Engineer: A phenylalanine sits amid the strands of our site on Gar1, an archaeal H/ACA RNA-protein complex protein.

The target sequence is: MTKRKGLRGLGTVLHVFDNKLIVKGSRIKVKRLINSIVVTEEKRRIGKVYDIFGPVNQPYIGITVFEGIKEEEIKKLANKKIFVL

The starting nanobody is: QVQLVESGGGLVQAGGSLRLSCAASGFTFSSYMMGWYRQAPGKQRELVAAINSDGNTKYGDSVKGRFTISRGNAKNTVYLQMNSLSVEDTAVYYCARGFNLPGVIVPPFLMDYWGQGTQVTVSS

The predicted pose of the binder on its target:
């Protein structure tokens, strides 16, 4: 798979709890998003897309955060935009 | 501190009925979705029924038409009415809480609190 130059916007983090995020998805097609690597704007790898649910045209996205990411760092993701590689 | 306490389990004959209750405290009950899940020995935990604060419901395929979830926001309690019980309904039944999203039932891995469970045993 050829690497891309830019980041794809996934949406905005609505909720953070434990090692999980709930994201309000942007208007993006959700095909092949499951297991995609999720990154911050700074391209820090933080987790994977685990599930997609809700409205087809603007879905909610459930993310599992990788082990080793501190709880304080996870909490700071609230209300921030988040991306996929 | 969040607490979810299930009650109403027990032994019942096949064809009978039970009503489970889950008393909630430590949070604004009316702002969350609530669900009932069950786990039989040797099986994975599965959705029984869920209800969000808008009144949207979802049922597991094996219980649809027999079980009814409801919520009493004034009593901070979610209920599960179980009718026409069979031996396959024997399981530990768990109450769970999840974030409420408009028009949507949050999937189980996003439930953020779980009760200790109540045993339901259906005899033939």
């Amino acid at each position: 798979m050829t690497k891309r130059k830019g980041l794809r916007g996934l949406g905005t983090v609505l909720h953070v709890f434990d090692n999980k995020l709930i994201v309000k998805g942007s208007r993006i097609k959700v095909k092949r998003l499951i297991n995609s690597i999720v990154v911050t704007e700074e391209k820090r790898r933080i987790g994977k897309v685990y599930d997609i649910f809700g409205p087809v045209n603007q879905p909610y996205i459930g993310i599992t955060v990788f082990e080793g990411i501190k709880e304080e760092e996870i909490k700071k993701l609230a209300n921030k935009k988040i991306f996929v590689l | 501190q969040v607490q979810l306490v299930e009650s109403g389990g027990g032994l019942v004959q096949a064809g009978g009925s039970l009503r489970l209750s889950c008393a909630a405290s430590g949070f604004t009950f009316s702002s969350y979705m609530m669900g009932w899940y069950r786990q039989a020995p040797g099986k994975q935990r599965e959705l029984v029924a869920a209800i969000n604060s808008d009144g949207n419901t979802k049922y597991g395929d094996s219980v649809k038409g027999r079980f009814t979830i409801s919520r009493g926001n004034a009593k901070n309690t979610v209920y599960l009415q179980m009718n026409s019980l069979s031996v396959e309904d024997t399981a530990v039944y768990y109450c769970a809480r999840g974030f409420n999203l408009p028009g949507v039932i949050v999937p189980p891995f996003l439930m953020d609190y779980w009760g200790q469970g109540t045993q339901v045993t259906v005899s033939s």

Analyst: That residue is Gar1's F53. The nanobody meets the site through its CDR3 loop. Numbering is sequential along each chain; mutated residues are always the binder's, and those they touch are Gar1's. Every structure and outcome here is a computed prediction, unconfirmed by measurement.

Engineer: Take I105->F/V106->A/L110->F. I105 and V106 graze F53, while L110 lies against F17, K20, I22 and F53. Would this candidate bind less well than the start?

Analyst: No, it is predicted to bind better, and becomes the working design. F110 keeps leucine's partners and adds Y50 and G62, A106 settles against F53, and F105 has no lasting contact. The larger ring at 110 probably covers the strands more fully, though no mutation is isolated.

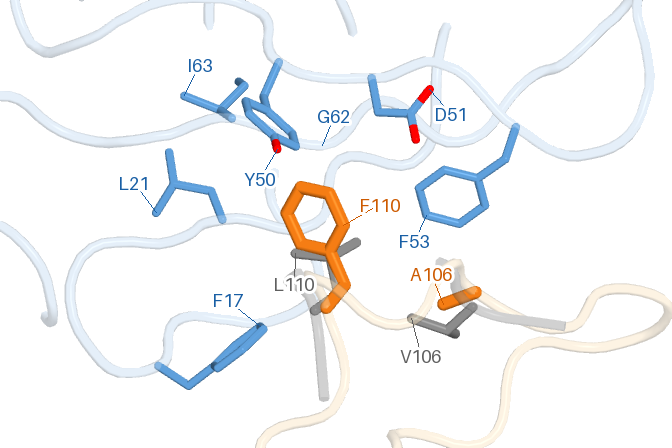
L110->F and V106->A near Gar1's F17, Y50, F53 and G62, with old side chains gray, new ones orange and target residues blue. These views use one predicted model apiece and draw its polar contacts as dashes; the description keeps to bonds found in a majority of the models.

Engineer: Judge L101->F/D112->V. L101 touches I22, F53 and Y60, and D112 touches F17. Does binding drop?

Analyst: Yes, predicted binding drops sharply, and no reliable complex emerges. Phenylalanine may crowd leucine's space, or the aspartate may support the loop.

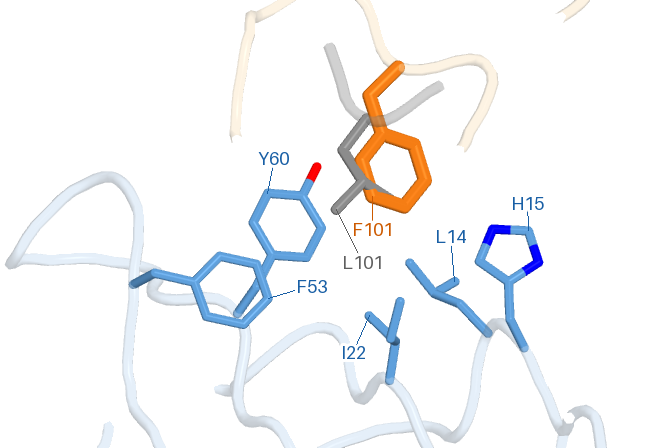
L101->F overlaid on the earlier pose, near Gar1's I22, F53 and Y60.

Engineer: F99 rests on H15 and F17. F109 touches K20, Y50 and T64, with a backbone hydrogen bond to K20. True or false: F99->L/F109->Y would favor binding.

Analyst: False; it is expected to disfavor binding strongly. The binder's placement is uncertain, so either the lost ring or the added hydroxyl could be responsible.

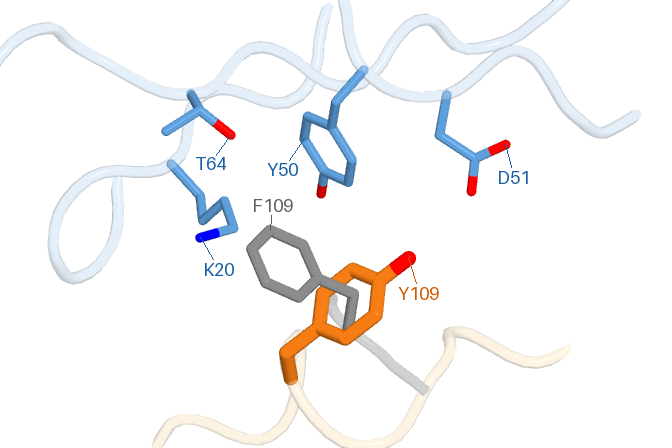
F109->Y near Gar1's K20, Y50, D51 and T64.

Engineer: V104 meets F53, G54 and Y60, and P107 meets F53. I'm curious whether V104->Y/P107->Y holds Gar1 more firmly.

Analyst: No, far less firmly in the prediction. Y104 trades F53 for P55, while Y107 stays on F53. Elsewhere, F99 and F109 gain partners, but A106 loses F53, F109 loses T64 and F110 loses F17. The bulky rings seem to displace the loop.

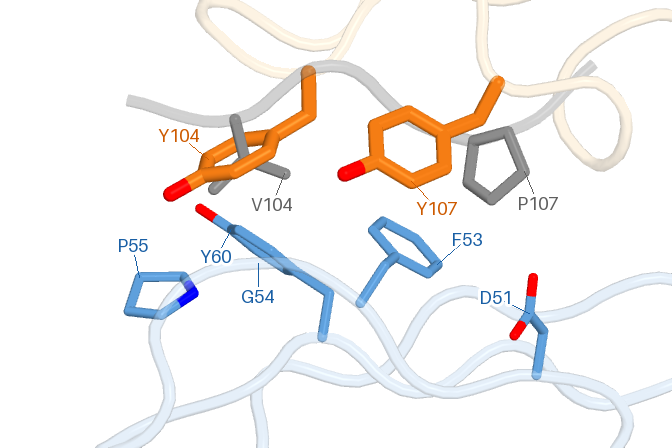
V104->Y/P107->Y near Gar1's F53, G54, P55 and Y60.

Engineer: With F99 on H15 and F17, and P107 on F53, does F99->L/P107->G bind more tightly or more loosely?

Analyst: More loosely, as modelled. L99 keeps both partners, but G107 and A106 leave F53, V104 leaves G54, and F109 shifts from T64 toward I22, F53 and G62. Glycine may slacken a turn that proline braces.

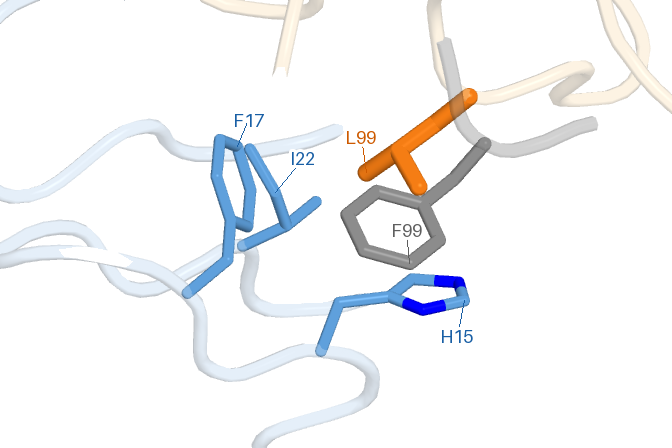
F99->L near Gar1's H15, F17 and I22.

Engineer: L101 touches I22, F53 and Y60, and F110 spans F17, K20, I22, Y50, F53 and G62. Would L101->M/F110->Y bind less well than the working design?

Analyst: Yes, much less well by prediction, with no dependable pose. Burying a hydroxyl at 110 could be costly, as could methionine's flexibility.

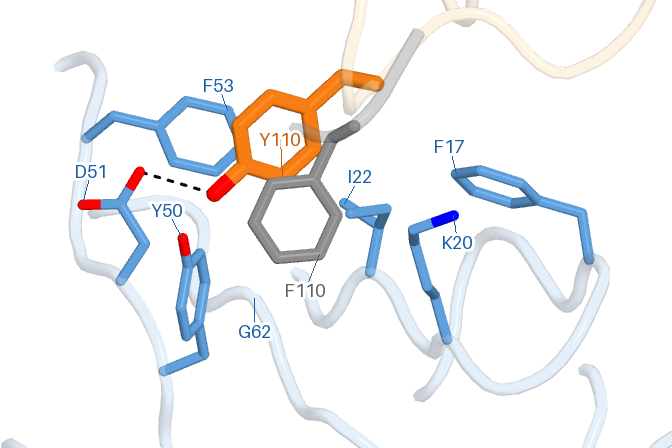
F110->Y near Gar1's F17, I22, Y50 and F53.

Engineer: Judge F99->N/P102->A, where F99 lies on H15 and F17 and P102 only brushes Y60. Does binding drop?

Analyst: Yes, computed binding falls steeply, leaving the contacts unresolved. A small polar amide is probably a poor substitute for a ring beside Gar1's aromatic residues.

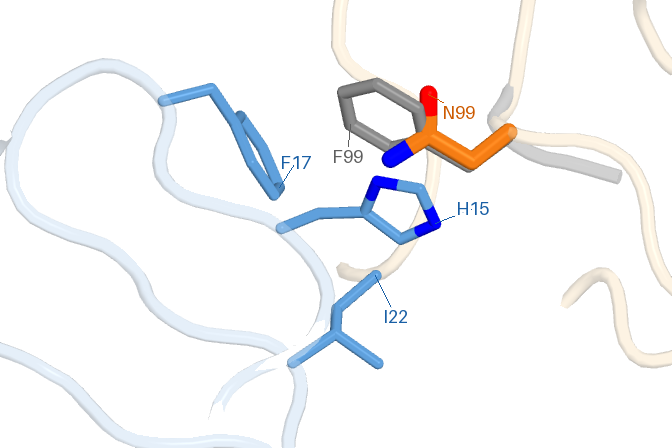
F99->N overlaid on the earlier pose, near Gar1's H15, F17 and I22.

Engineer: F99->E/L101->D replaces the side chains covering H15 and F17, and I22, F53 and Y60, respectively. True or false: it would favor binding.

Analyst: False; predicted binding is far weaker, with no convincing placement. Carboxylates would likely have to shed water against this largely nonpolar patch, with little in return.

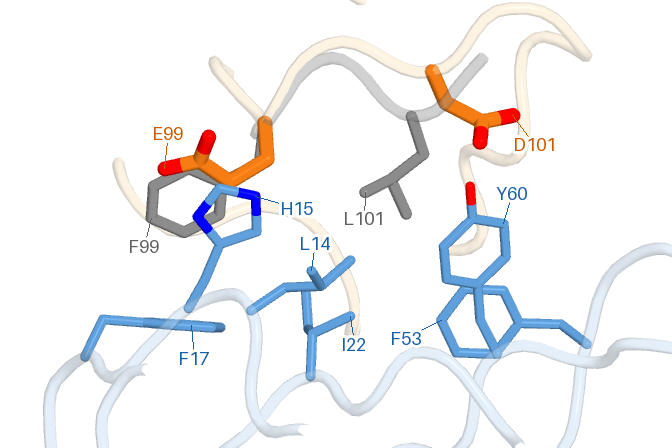
F99->E/L101->D overlaid on the earlier pose, near Gar1's H15, F17, I22, F53 and Y60.

Engineer: The binder's D54, in CDR2, and P108 make no stable contact with Gar1. Does D54->G/P108->A leave it bound more firmly?

Analyst: Yes, more firmly in the prediction, and both mutations join the working design. Neither new residue engages Gar1, so contacts don't explain the gain.

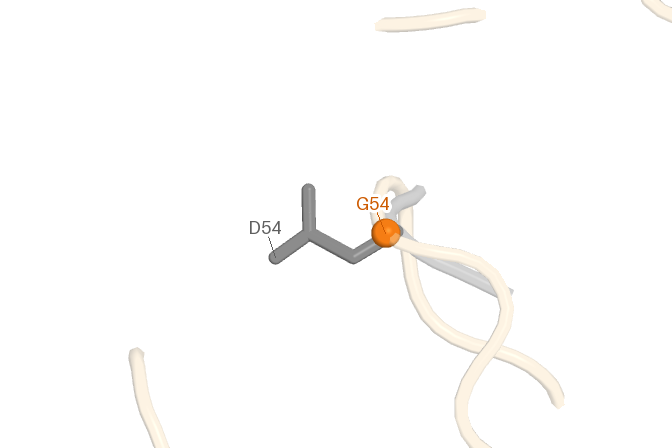
The binder's D54->G, with no target residue near enough to draw.

Engineer: F99 now touches I22 as well as H15 and F17, and P107 remains on F53. Does F99->L/P107->R bind more tightly or more loosely?

Analyst: Far more loosely, as computed. L99 lacks the I22 contact. R107 reaches F53, but L101 and A106 lose it, V104 loses G54, and F109 picks up I22, F53 and G62. Replacing proline may again unsettle the loop, though leucine could contribute.

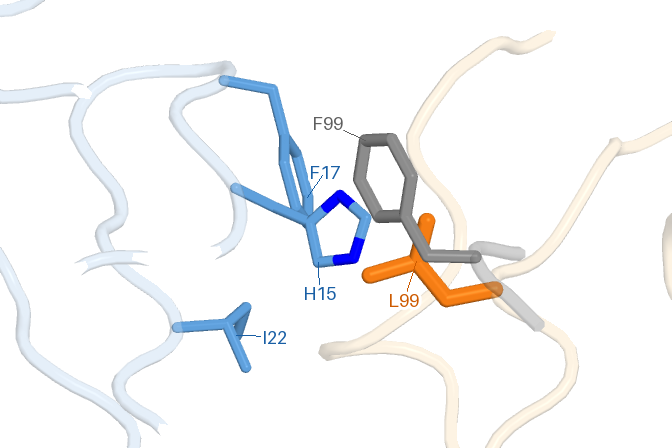
F99->L beside Gar1's H15, F17 and I22.

Engineer: Consider F99->I/P102->G/F110->K. F99 covers H15, F17 and I22, P102 grazes Y60, and F110 spans F17, K20, I22, Y50, F53 and G62. Would this candidate bind less well?

Analyst: Yes, it is expected to bind far less well, and has no trustworthy pose. Lysine would put a positive charge among nonpolar residues and beside Gar1's K20, one plausible cause among several.

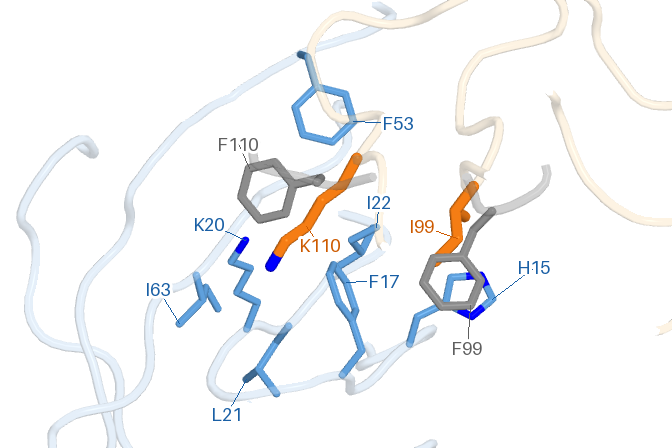
F110->K and F99->I overlaid on the earlier pose, near Gar1's H15, F17, K20, I22 and F53.

Engineer: Judge M33->S/P102->G. M33, in CDR1, has no persistent target contact, and P102 skims Y60. Does binding drop?

Analyst: No, predicted binding climbs, and this becomes the working design. Neither S33 nor G102 holds onto Gar1, and F110 loses F53, so the contacts offer no explanation. Glycine at 102 is evidently tolerated, which points to 99 or 110 in the previous candidate.

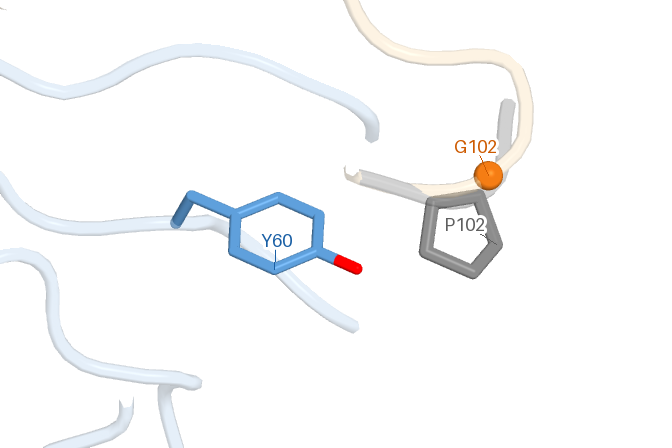
P102->G near Gar1's Y60.

Engineer: F105 brushes F53, while F110 lies against F17, K20, I22, Y50 and G62. True or false: F105->Y/F110->V would favor binding.

Analyst: False; modelled binding is much weaker, and the arrangement is unclear. Valine is probably too short to bridge the strands as phenylalanine does.

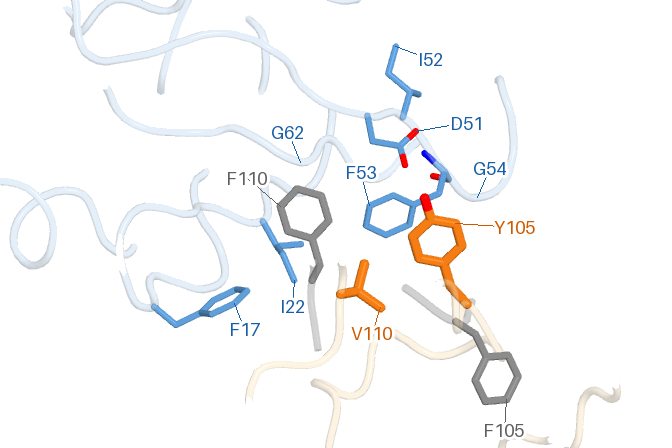
F105->Y/F110->V overlaid on the earlier pose, near Gar1's F17, I22, F53 and G62.

Engineer: F99 sits on H15, F17 and I22, and F109 on K20, Y50 and T64. I wonder whether F99->N/F109->Q holds Gar1 more firmly.

Analyst: No, far less firmly by prediction, without a credible complex. Swapping both rings for amides likely removes much of the hydrophobic contact.

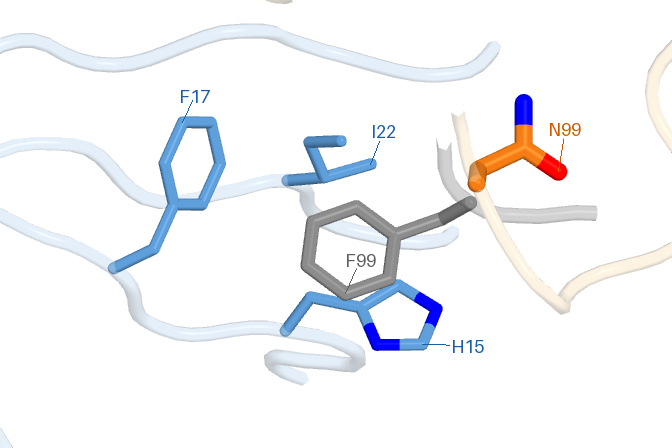
F99->N overlaid on the earlier pose, beside Gar1's H15, F17 and I22.

Engineer: F99->W/M111->I enlarges the ring on H15, F17 and I22, and changes a methionine that just reaches F17. Is binding tighter or looser?

Analyst: Much looser in the prediction, with no settled pose. Tryptophan may be too large, or branched isoleucine may distort the loop.

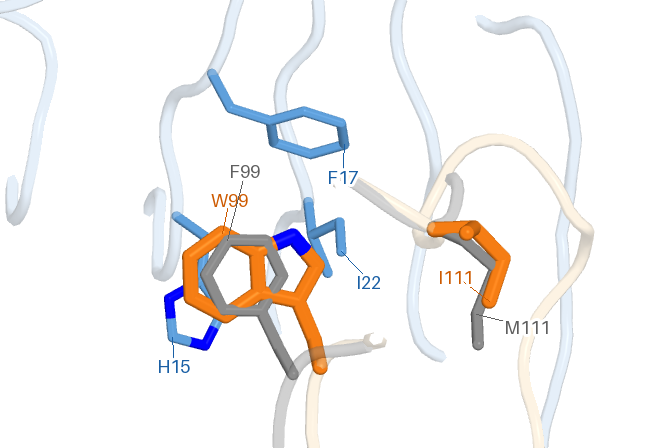
F99->W/M111->I overlaid on the earlier pose, near Gar1's H15, F17 and I22.

Engineer: V104 touches Gar1's F53, G54 and Y60. F109 touches K20, Y50 and T64 and has its backbone bond to K20. Would V104->L/F109->P bind less well?

Analyst: Yes, far less well, as modelled. L104 loses F53, and L101 loses I22. P109 keeps the hydrogen bond but rests only against Y50, suggesting that the bond cannot make up for lost side-chain packing.

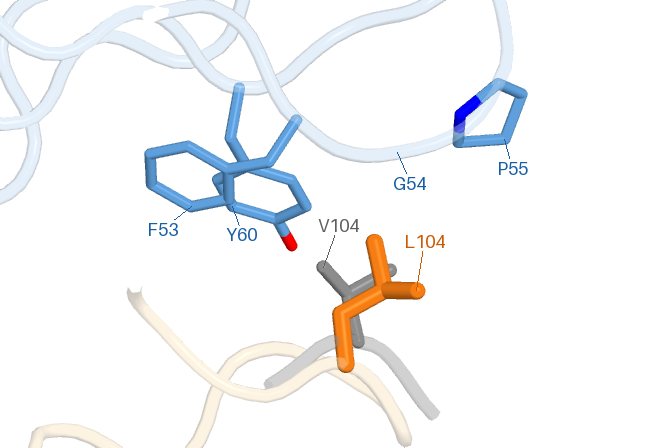
V104->L near Gar1's F53, G54, P55 and Y60.

Engineer: Which design comes out best overall?

Analyst: The one carrying M33->S/D54->G/P102->G/I105->F/V106->A/P108->A/L110->F. It is predicted to bind far better than the start, with a confidently modelled interface.

Its sequence is: QVQLVESGGGLVQAGGSLRLSCAASGFTFSSYSMGWYRQAPGKQRELVAAINSGGNTKYGDSVKGRFTISRGNAKNTVYLQMNSLSVEDTAVYYCARGFNLGGVFAPAFFMDYWGQGTQVTVSS

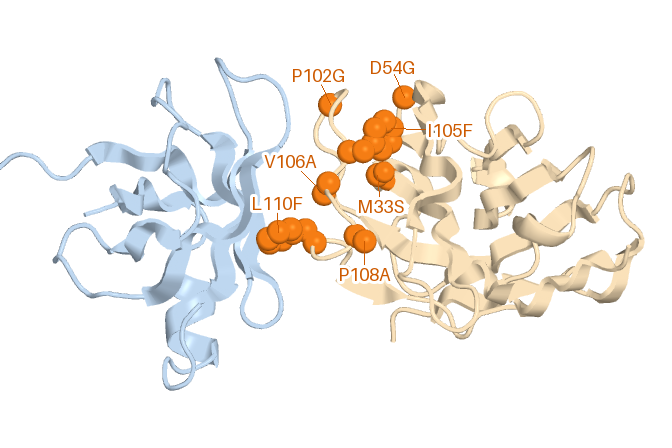
The final complex, with Gar1 pale blue, the binder pale orange and side chains that differ from the start as orange spheres.

Engineer: So what does this target want from a binder?

Analyst: The predictions favor a hydrophobic CDR3 fitted closely across Gar1's strands. Phenylalanine suits position 99 against H15, F17 and I22, position 109 against K20, Y50 and T64, and position 110 against F17, K20, I22, Y50 and G62. A backbone hydrogen bond links 109 to K20, and D112 borders F17. Around Gar1's F53, they favor modest nonpolar side chains: L101, V104, A106 and P107. Smaller residues at 33, 54, 102 and 108 accompany gains without making steady contacts.

They disfavor charged or polar replacements at 99, 101, 109 and 110, shrinking those phenylalanines, adding bulk at 99, 101 or 104, and replacing P107. Because every candidate combines mutations, each preference for a single position remains an inference.